Mutating a helical minibinder against a MoaD family protein

The starting design was a 65-residue minibinder, modelled with two helices lying against the strands and loops of a MoaD family protein from Eubacteriales. Every structure and binding outcome here came from prediction, not from measurement.

Target, possibly one domain of the protein: MRNSRSWVCKMPRGGWLGMMGLNEGKDSMVTISVVFQGNYRLLTGQGRVEIQLPQGSSVNDLIAYLADRYGGDLRDQLIDPGTGKVWSLMALAVNGKILNSVEKFSLILKTGDEVLFLPPALGG

Starting design: PSEEERERYLRILEQVVEMYRVLLEYRGDEDSREEIKEQIYEYMKDILGDEEIAEYLYQRFKALV

Structure prediction before any mutation:
Amino acid sequence: MRNSRSWVCKMPRGGWLGMMGLNEGKDSMVTISVVFQGNYRLLTGQGRVEIQLPQGSSVNDLIAYLADRYGGDLRDQLIDPGTGKVWSLMALAVNGKILNSVEKFSLILKTGDEVLFLPPALGG
Amino acid sequence: PSEEERERYLRILEQVVEMYRVLLEYRGDEDSREEIKEQIYEYMKDILGDEEIAEYLYQRFKALV
């Protein structure tokens, strides 16, 4: 049977809390700037927002986050309720460059990336 | 083309003109006009799935902006 190792049971909790509390997670998160113009500004009430996501998050992950955070009409603008996926005609730009198909929404975001939502072709 | 297809093409033209204006304002740089137009052409090819139609509509788009 495995015995209790004294080094594991006697780790100082105060030092552990200090090392764990304030600095962890900083290097595991990315900060994304999202720009809302036109109808998107009306739906969110904001022209720009900073979003923190886990490192390794994609454009799809950002869209899911925004749909959940704002809900309502923004979610309907972003997510096709029939498929649970981003609308196939969704348009956006990353750092001023249009992602020209939703297949490219697997792009991994980095701190300092800026995402601009563009008018979709869906009409009304 | 059917009336439904014609209406779809007109909506796409309206969309890409607005996309151009939004991106140009966002970039704040008139030197970016040609890059933005090239990106819009690639976008049109993807959403239309037909390069000949995309080229035709792209020429119409360029005349509007």

On the binder's first helix, Met19, Val22 and Leu23 covered a hydrophobic patch formed by target Ile98, Leu116 and Leu118. Binder Gln15 and Glu18 lay along the target loop from Pro119 to Ala121, while Tyr26 and Arg27 hydrogen-bonded to target Glu114 and Gly96, respectively. From the second helix, Gln39, Tyr43 and Asp46 met the target loop from Lys97 to Asn100. Each round made one mutation in the parent sequence, the best binder up to that point.

Round 1. Met19Tyr replaced a first-helix side chain that rested on target Ile98 and Leu118. As I read the prediction, this was a loss for binding. The tyrosine kept Leu118 and reached target Ala91 and Pro119 but left Ile98, and binder Gln15 and Glu18 lost contacts with the target's prolines. A rigid ring probably fitted less easily than flexible methionine. Met19 stayed.

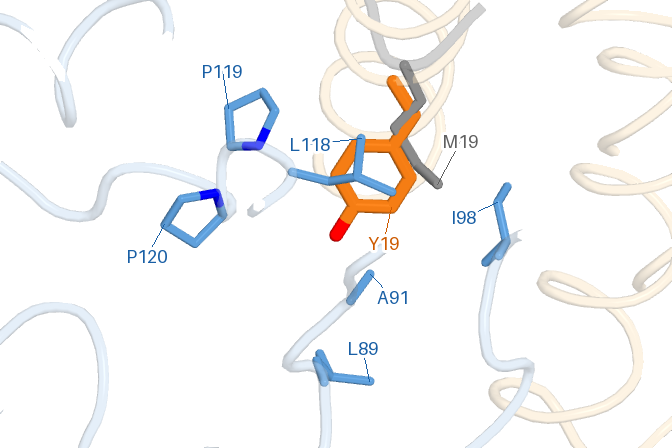
Met19Tyr, with the old side chain in gray, the new one in orange and target residues, including Ala91, Ile98, Leu118 and Pro119, in blue. These views use one predicted model apiece and draw its polar contacts as dashes; only those that persist from model to model count as bonds in the text.

Round 2. Tyr26Phe removed the hydroxyl from a first-helix ring that touched target Val35, Glu114 and Leu116 and hydrogen-bonded to Glu114. Following the mutation, the modelled complex showed impaired binding. Phenylalanine kept the same neighbors but could not bond to the carboxylate, which likely explained the drop. Tyr26 was retained.

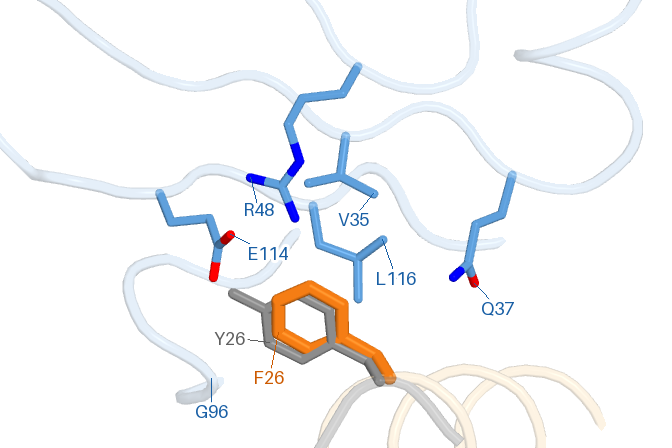
Tyr26Phe beside target Val35, Glu114 and Leu116.

Round 3. Ile47Met altered a second-helix residue that had no consistent contact with the target. With it, the predicted affinity stayed about where it was. Methionine reached target Leu89, but this peripheral contact apparently added little, and the parent sequence was unchanged.

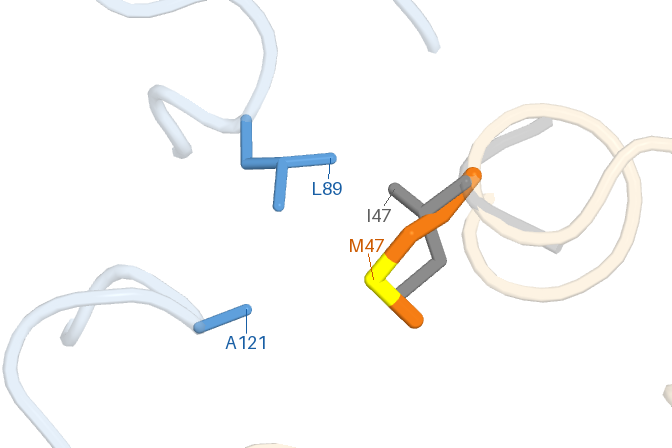
Ile47Met with target Leu89 and Ala121.

Round 4. Leu23Gln put an amide where the first helix met target Ile98 and Leu118. The binder was expected to bind less tightly. Glutamine kept Ile98 and hydrogen-bonded to the backbone of target Gly96, but lost Leu118. The new bond probably did not repay the cost of placing a polar group on a hydrophobic patch. The mutation was dropped.

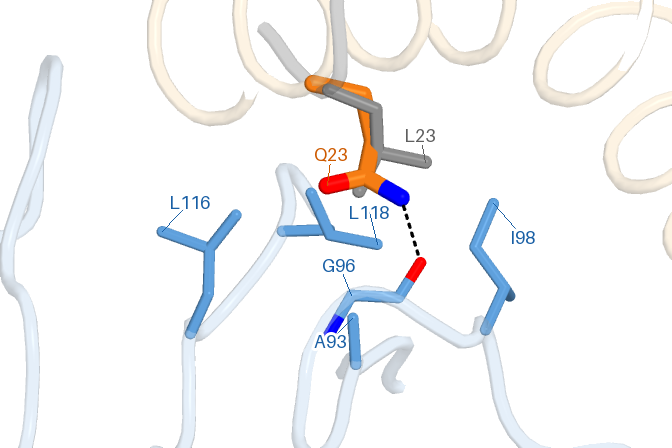
Leu23Gln among target Gly96, Ile98 and Leu118.

Round 5. Leu23Tyr exchanged the same leucine, on target Ile98 and Leu118, for a hydroxyl-bearing ring. I took the computed result as a loss for binding. Tyrosine added target Ala93, Gly96 and Leu116 and bonded to the backbone of Gly96 and Lys97, yet binder Val22 came away from Leu116 and Leu118. Accommodating the hydroxyl may have cost the neighboring packing. Leu23 remained.

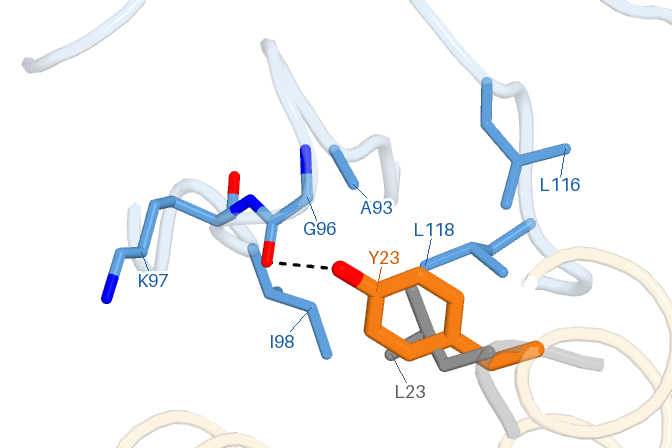
Leu23Tyr with target Ala93, Gly96, Lys97, Ile98, Leu116 and Leu118.

Round 6. Met19Phe tried a plain ring in place of the methionine on target Ile98 and Leu118. The resulting complex showed impaired binding in the prediction. Like tyrosine, phenylalanine touched target Ala91, Leu118 and Pro119 and missed Ile98, suggesting that the ring itself was the difficulty. Met19 stayed again.

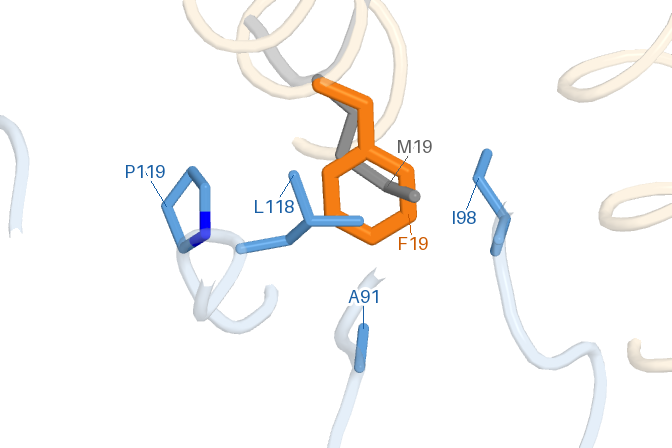
Met19Phe near target Ala91, Ile98, Leu118 and Pro119.

Round 7. Leu23Phe brought a purely nonpolar ring to the position facing target Ile98 and Leu118. With it, the predicted affinity rose. Phenylalanine spanned target Ala93, Gly96, Ile98 and Leu116, and binder Asp46 switched its hydrogen bonding from target Asn100 to Ser101. The ring seemed to cover more of the patch than leucine without having tyrosine's hydroxyl to accommodate. This became the parent sequence.

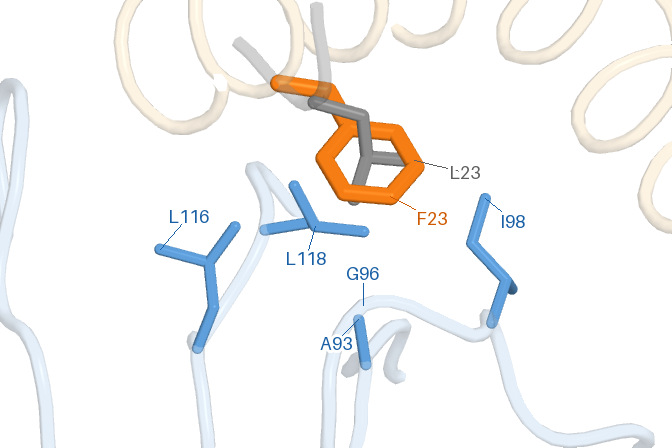
Leu23Phe against target Ala93, Gly96, Ile98 and Leu116.

Round 8. Ile47Gln changed a residue that, in the new parent sequence, touched target Leu89. The binder was expected to bind about as tightly as before. Glutamine gave up Leu89 for a hydrogen bond to the backbone of target Asn100, while binder Asp46 lost its bonds to Ser101. Gains and losses may have cancelled, and the mutation was not adopted.

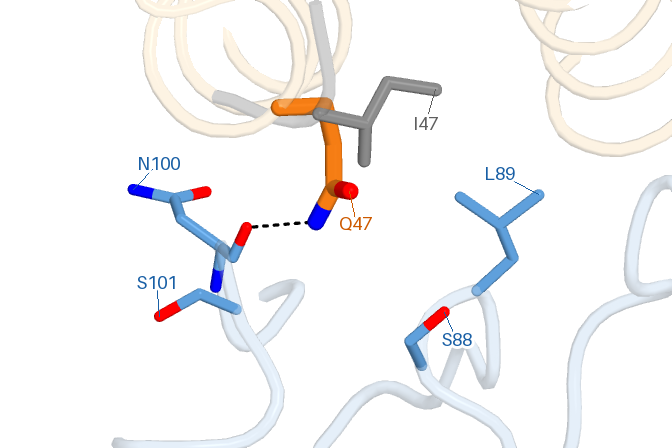
Ile47Gln with target Leu89, Asn100 and Ser101.

Round 9. Phe23Ile substituted a branched aliphatic chain for the ring covering target Ala93, Gly96, Ile98 and Leu116. By my reading of the model, this was a large loss for binding. Isoleucine reached only target Ile98 and Leu118, and binder Tyr26 and Gln39 lost contacts with target Val35 and Gly96, respectively. Hydrophobicity alone was apparently not enough without the ring's reach. Phe23 was kept.

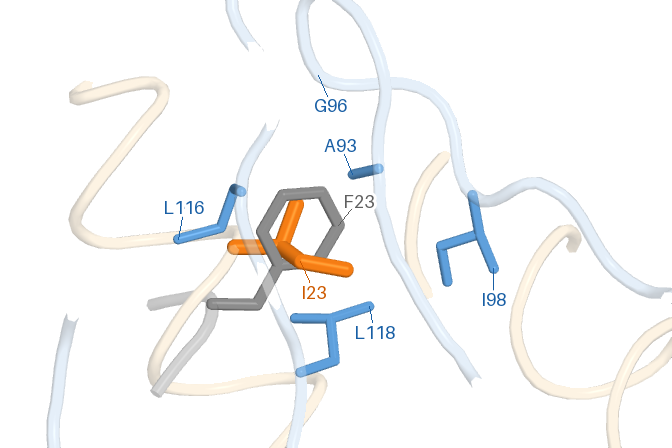
Phe23Ile among target Ala93, Gly96, Ile98, Leu116 and Leu118.

Round 10. Val22His replaced a small first-helix side chain lying on target Leu118 and Pro119. Following it, the complex showed weaker predicted binding. Histidine kept Pro119 and its backbone bonded to target Gln37, but it lost Leu118, and binder Gln15 and Glu18 let go of Pro119. A larger, polar ring was probably awkward in this nonpolar spot. Val22 stayed.

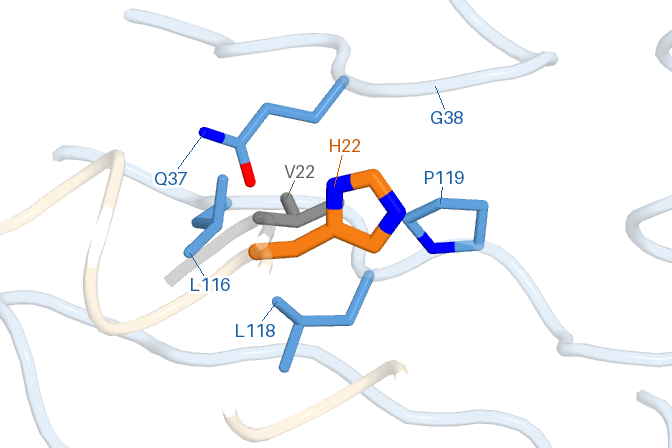
Val22His beside target Gln37, Leu118 and Pro119.

Round 11. Tyr43Trp enlarged a second-helix ring that touched target Ala91 and Ile98 and hydrogen-bonded to the backbone of Leu89. The computed affinity went up. Tryptophan lacked that bond but lay across target Leu89, Ala91, Ile98 and Asn100. Its broader surface seemed to outweigh both the missing bond and binder Asp46's loss of target Ser101. Trp43 joined Phe23 in the parent sequence.

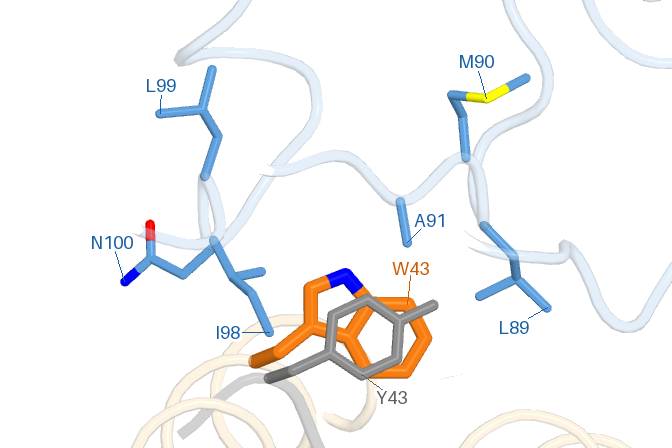
Tyr43Trp with target Leu89, Ala91, Ile98 and Asn100.

Round 12. Gln39Phe replaced a second-helix amide that lay against target Lys97 and Ile98 and bonded to the backbone of Gly96 and Ile98. The binder was expected to bind far less tightly. Its pose shifted, putting the phenylalanine on target Ala91, Ile98 and Asn100 and breaking binder Gln15's bonds to target Leu89 and Pro119. The glutamine's backbone bonds had probably held the helices in register. Gln39 was retained.

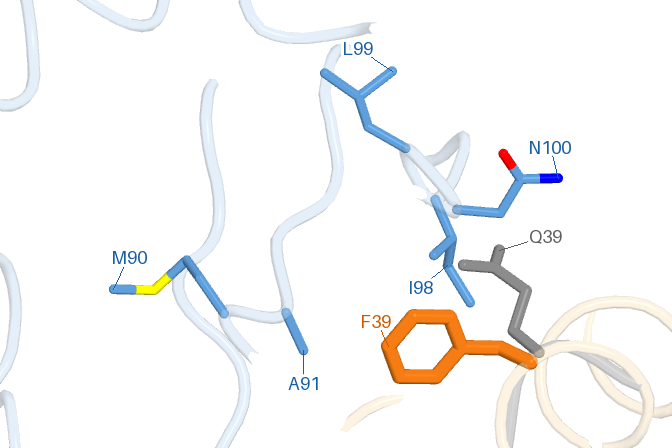
Gln39Phe, with the old binder laid onto the new pose, near target Ala91, Ile98 and Asn100.

Round 13. Ile47Gln returned, now a helical turn from Trp43, again replacing an isoleucine that touched target Leu89. I counted the prediction as a gain for binding. This time glutamine bonded to the backbone of target Asn100 while keeping Leu89, with no losses elsewhere. With tryptophan present, the bond apparently came as an addition instead of a trade. Gln47 entered the parent sequence.

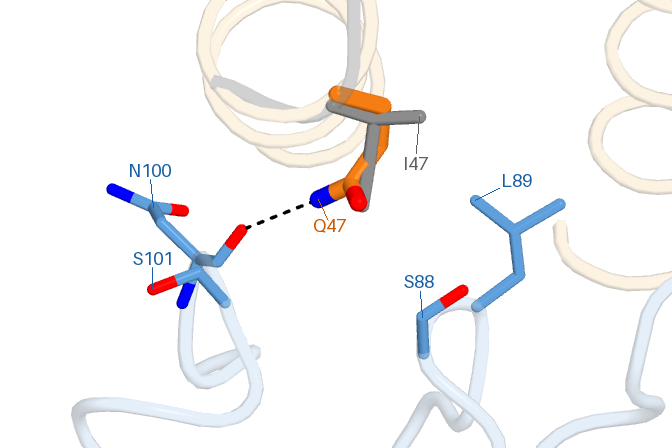
Ile47Gln with target Ser88, Leu89, Asn100 and Ser101.

Round 14. Gln15Ser shortened a first-helix residue that touched target Pro120 and Ala121 and hydrogen-bonded to the backbone of Leu89, Pro119 and Ala121. Afterward, the modelled complex showed impaired binding. Serine only grazed Pro120 and was likely too short to bridge the two target loops. Gln15 stayed.

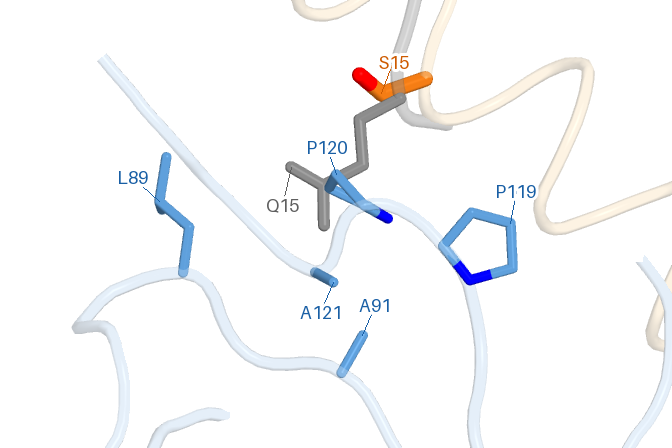
Gln15Ser near target Leu89, Pro119, Pro120 and Ala121.

Round 15. Glu18Pro removed a charged first-helix side chain resting on target Pro119. The predicted affinity was essentially unmoved. The proline kept that contact, and binder Arg8 picked up target Leu89. Although proline often strains a helix, the result suggested that the glutamate's charge mattered little here. The parent sequence kept Glu18.

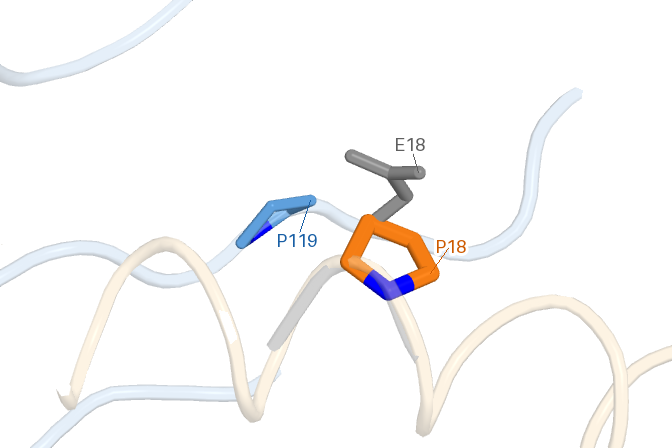
Glu18Pro next to target Pro119.

Round 16. Trp43Arg swapped the ring spanning target Leu89, Ala91, Ile98 and Asn100 for a flexible, charged chain. The binder was expected to bind much less tightly. Arginine touched Ala91 and bonded to the backbone of Leu89 but left Ile98 and Asn100, and binder Gln15 shifted toward target Leu122. Tyrosine had bonded to Leu89 too, so aromatic coverage seemed to matter more than that bond. Trp43 remained.

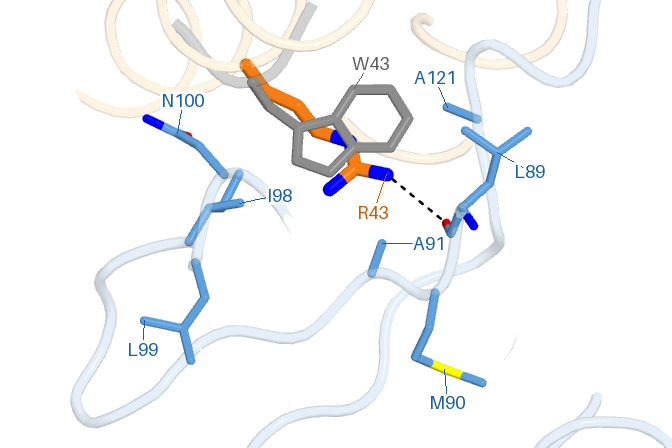
Trp43Arg among target Leu89, Ala91, Ile98 and Asn100.

Round 17. Gln15Leu put a nonpolar chain in place of the amide bonded to the backbone of target Leu89, Pro119 and Ala121. To my eye, the computed outcome was a loss for binding. Leucine touched only Pro119 and could form no side-chain hydrogen bonds. Taken with serine, this suggested that the position needed both length and a polar tip. Gln15 was kept.

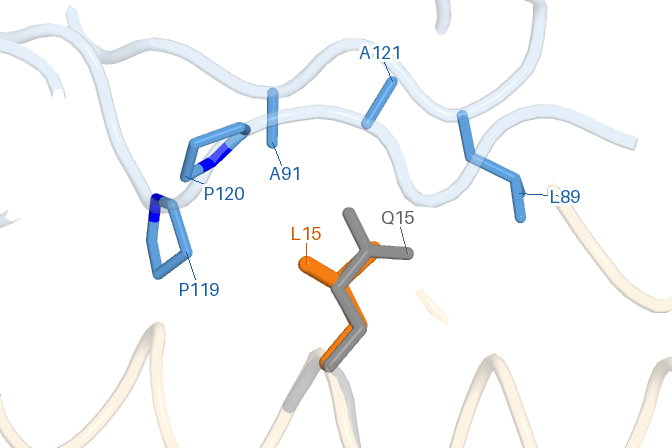
Gln15Leu with target Leu89, Pro119, Pro120 and Ala121.

The best design came from round 13 and carried Leu23Phe, Tyr43Trp and Ile47Gln. It was predicted to bind far better than the starting design, with a confidently modelled interface.

Final design: PSEEERERYLRILEQVVEMYRVFLEYRGDEDSREEIKEQIYEWMKDQLGDEEIAEYLYQRFKALV

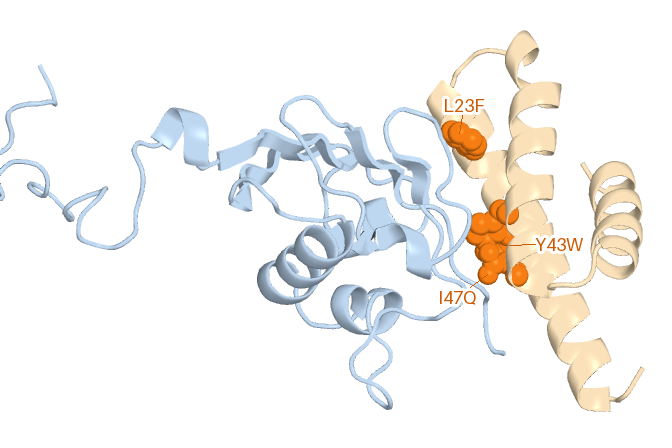
The whole final complex, with the target in pale blue, the binder in pale orange and the side chains that differ from the start as orange spheres.

For this target, the predictions favored a nonpolar core with aromatic rings at particular places. These were binder Phe23, over target Ala93, Gly96, Ile98, Leu116 and Leu118, and Trp43, over target Leu89, Ala91, Ile98 and Asn100. Alongside them, flexible methionine was preferred at binder position 19 and small valine at 22. Around the core, the models favored polar groups that reached a partner: Gln15 and Gln39 to the target's loop backbone, Tyr26 to target Glu114 and, once Trp43 was present, Gln47 to the backbone of target Asn100.

The predictions argued against rings at binder positions 19, 22 and 39, polar or aliphatic side chains at 23, arginine at 43, a short or nonpolar residue at 15, and removing the hydroxyl at 26. Extra contacts were favored mainly when they left the neighboring packing and hydrogen bonds largely intact.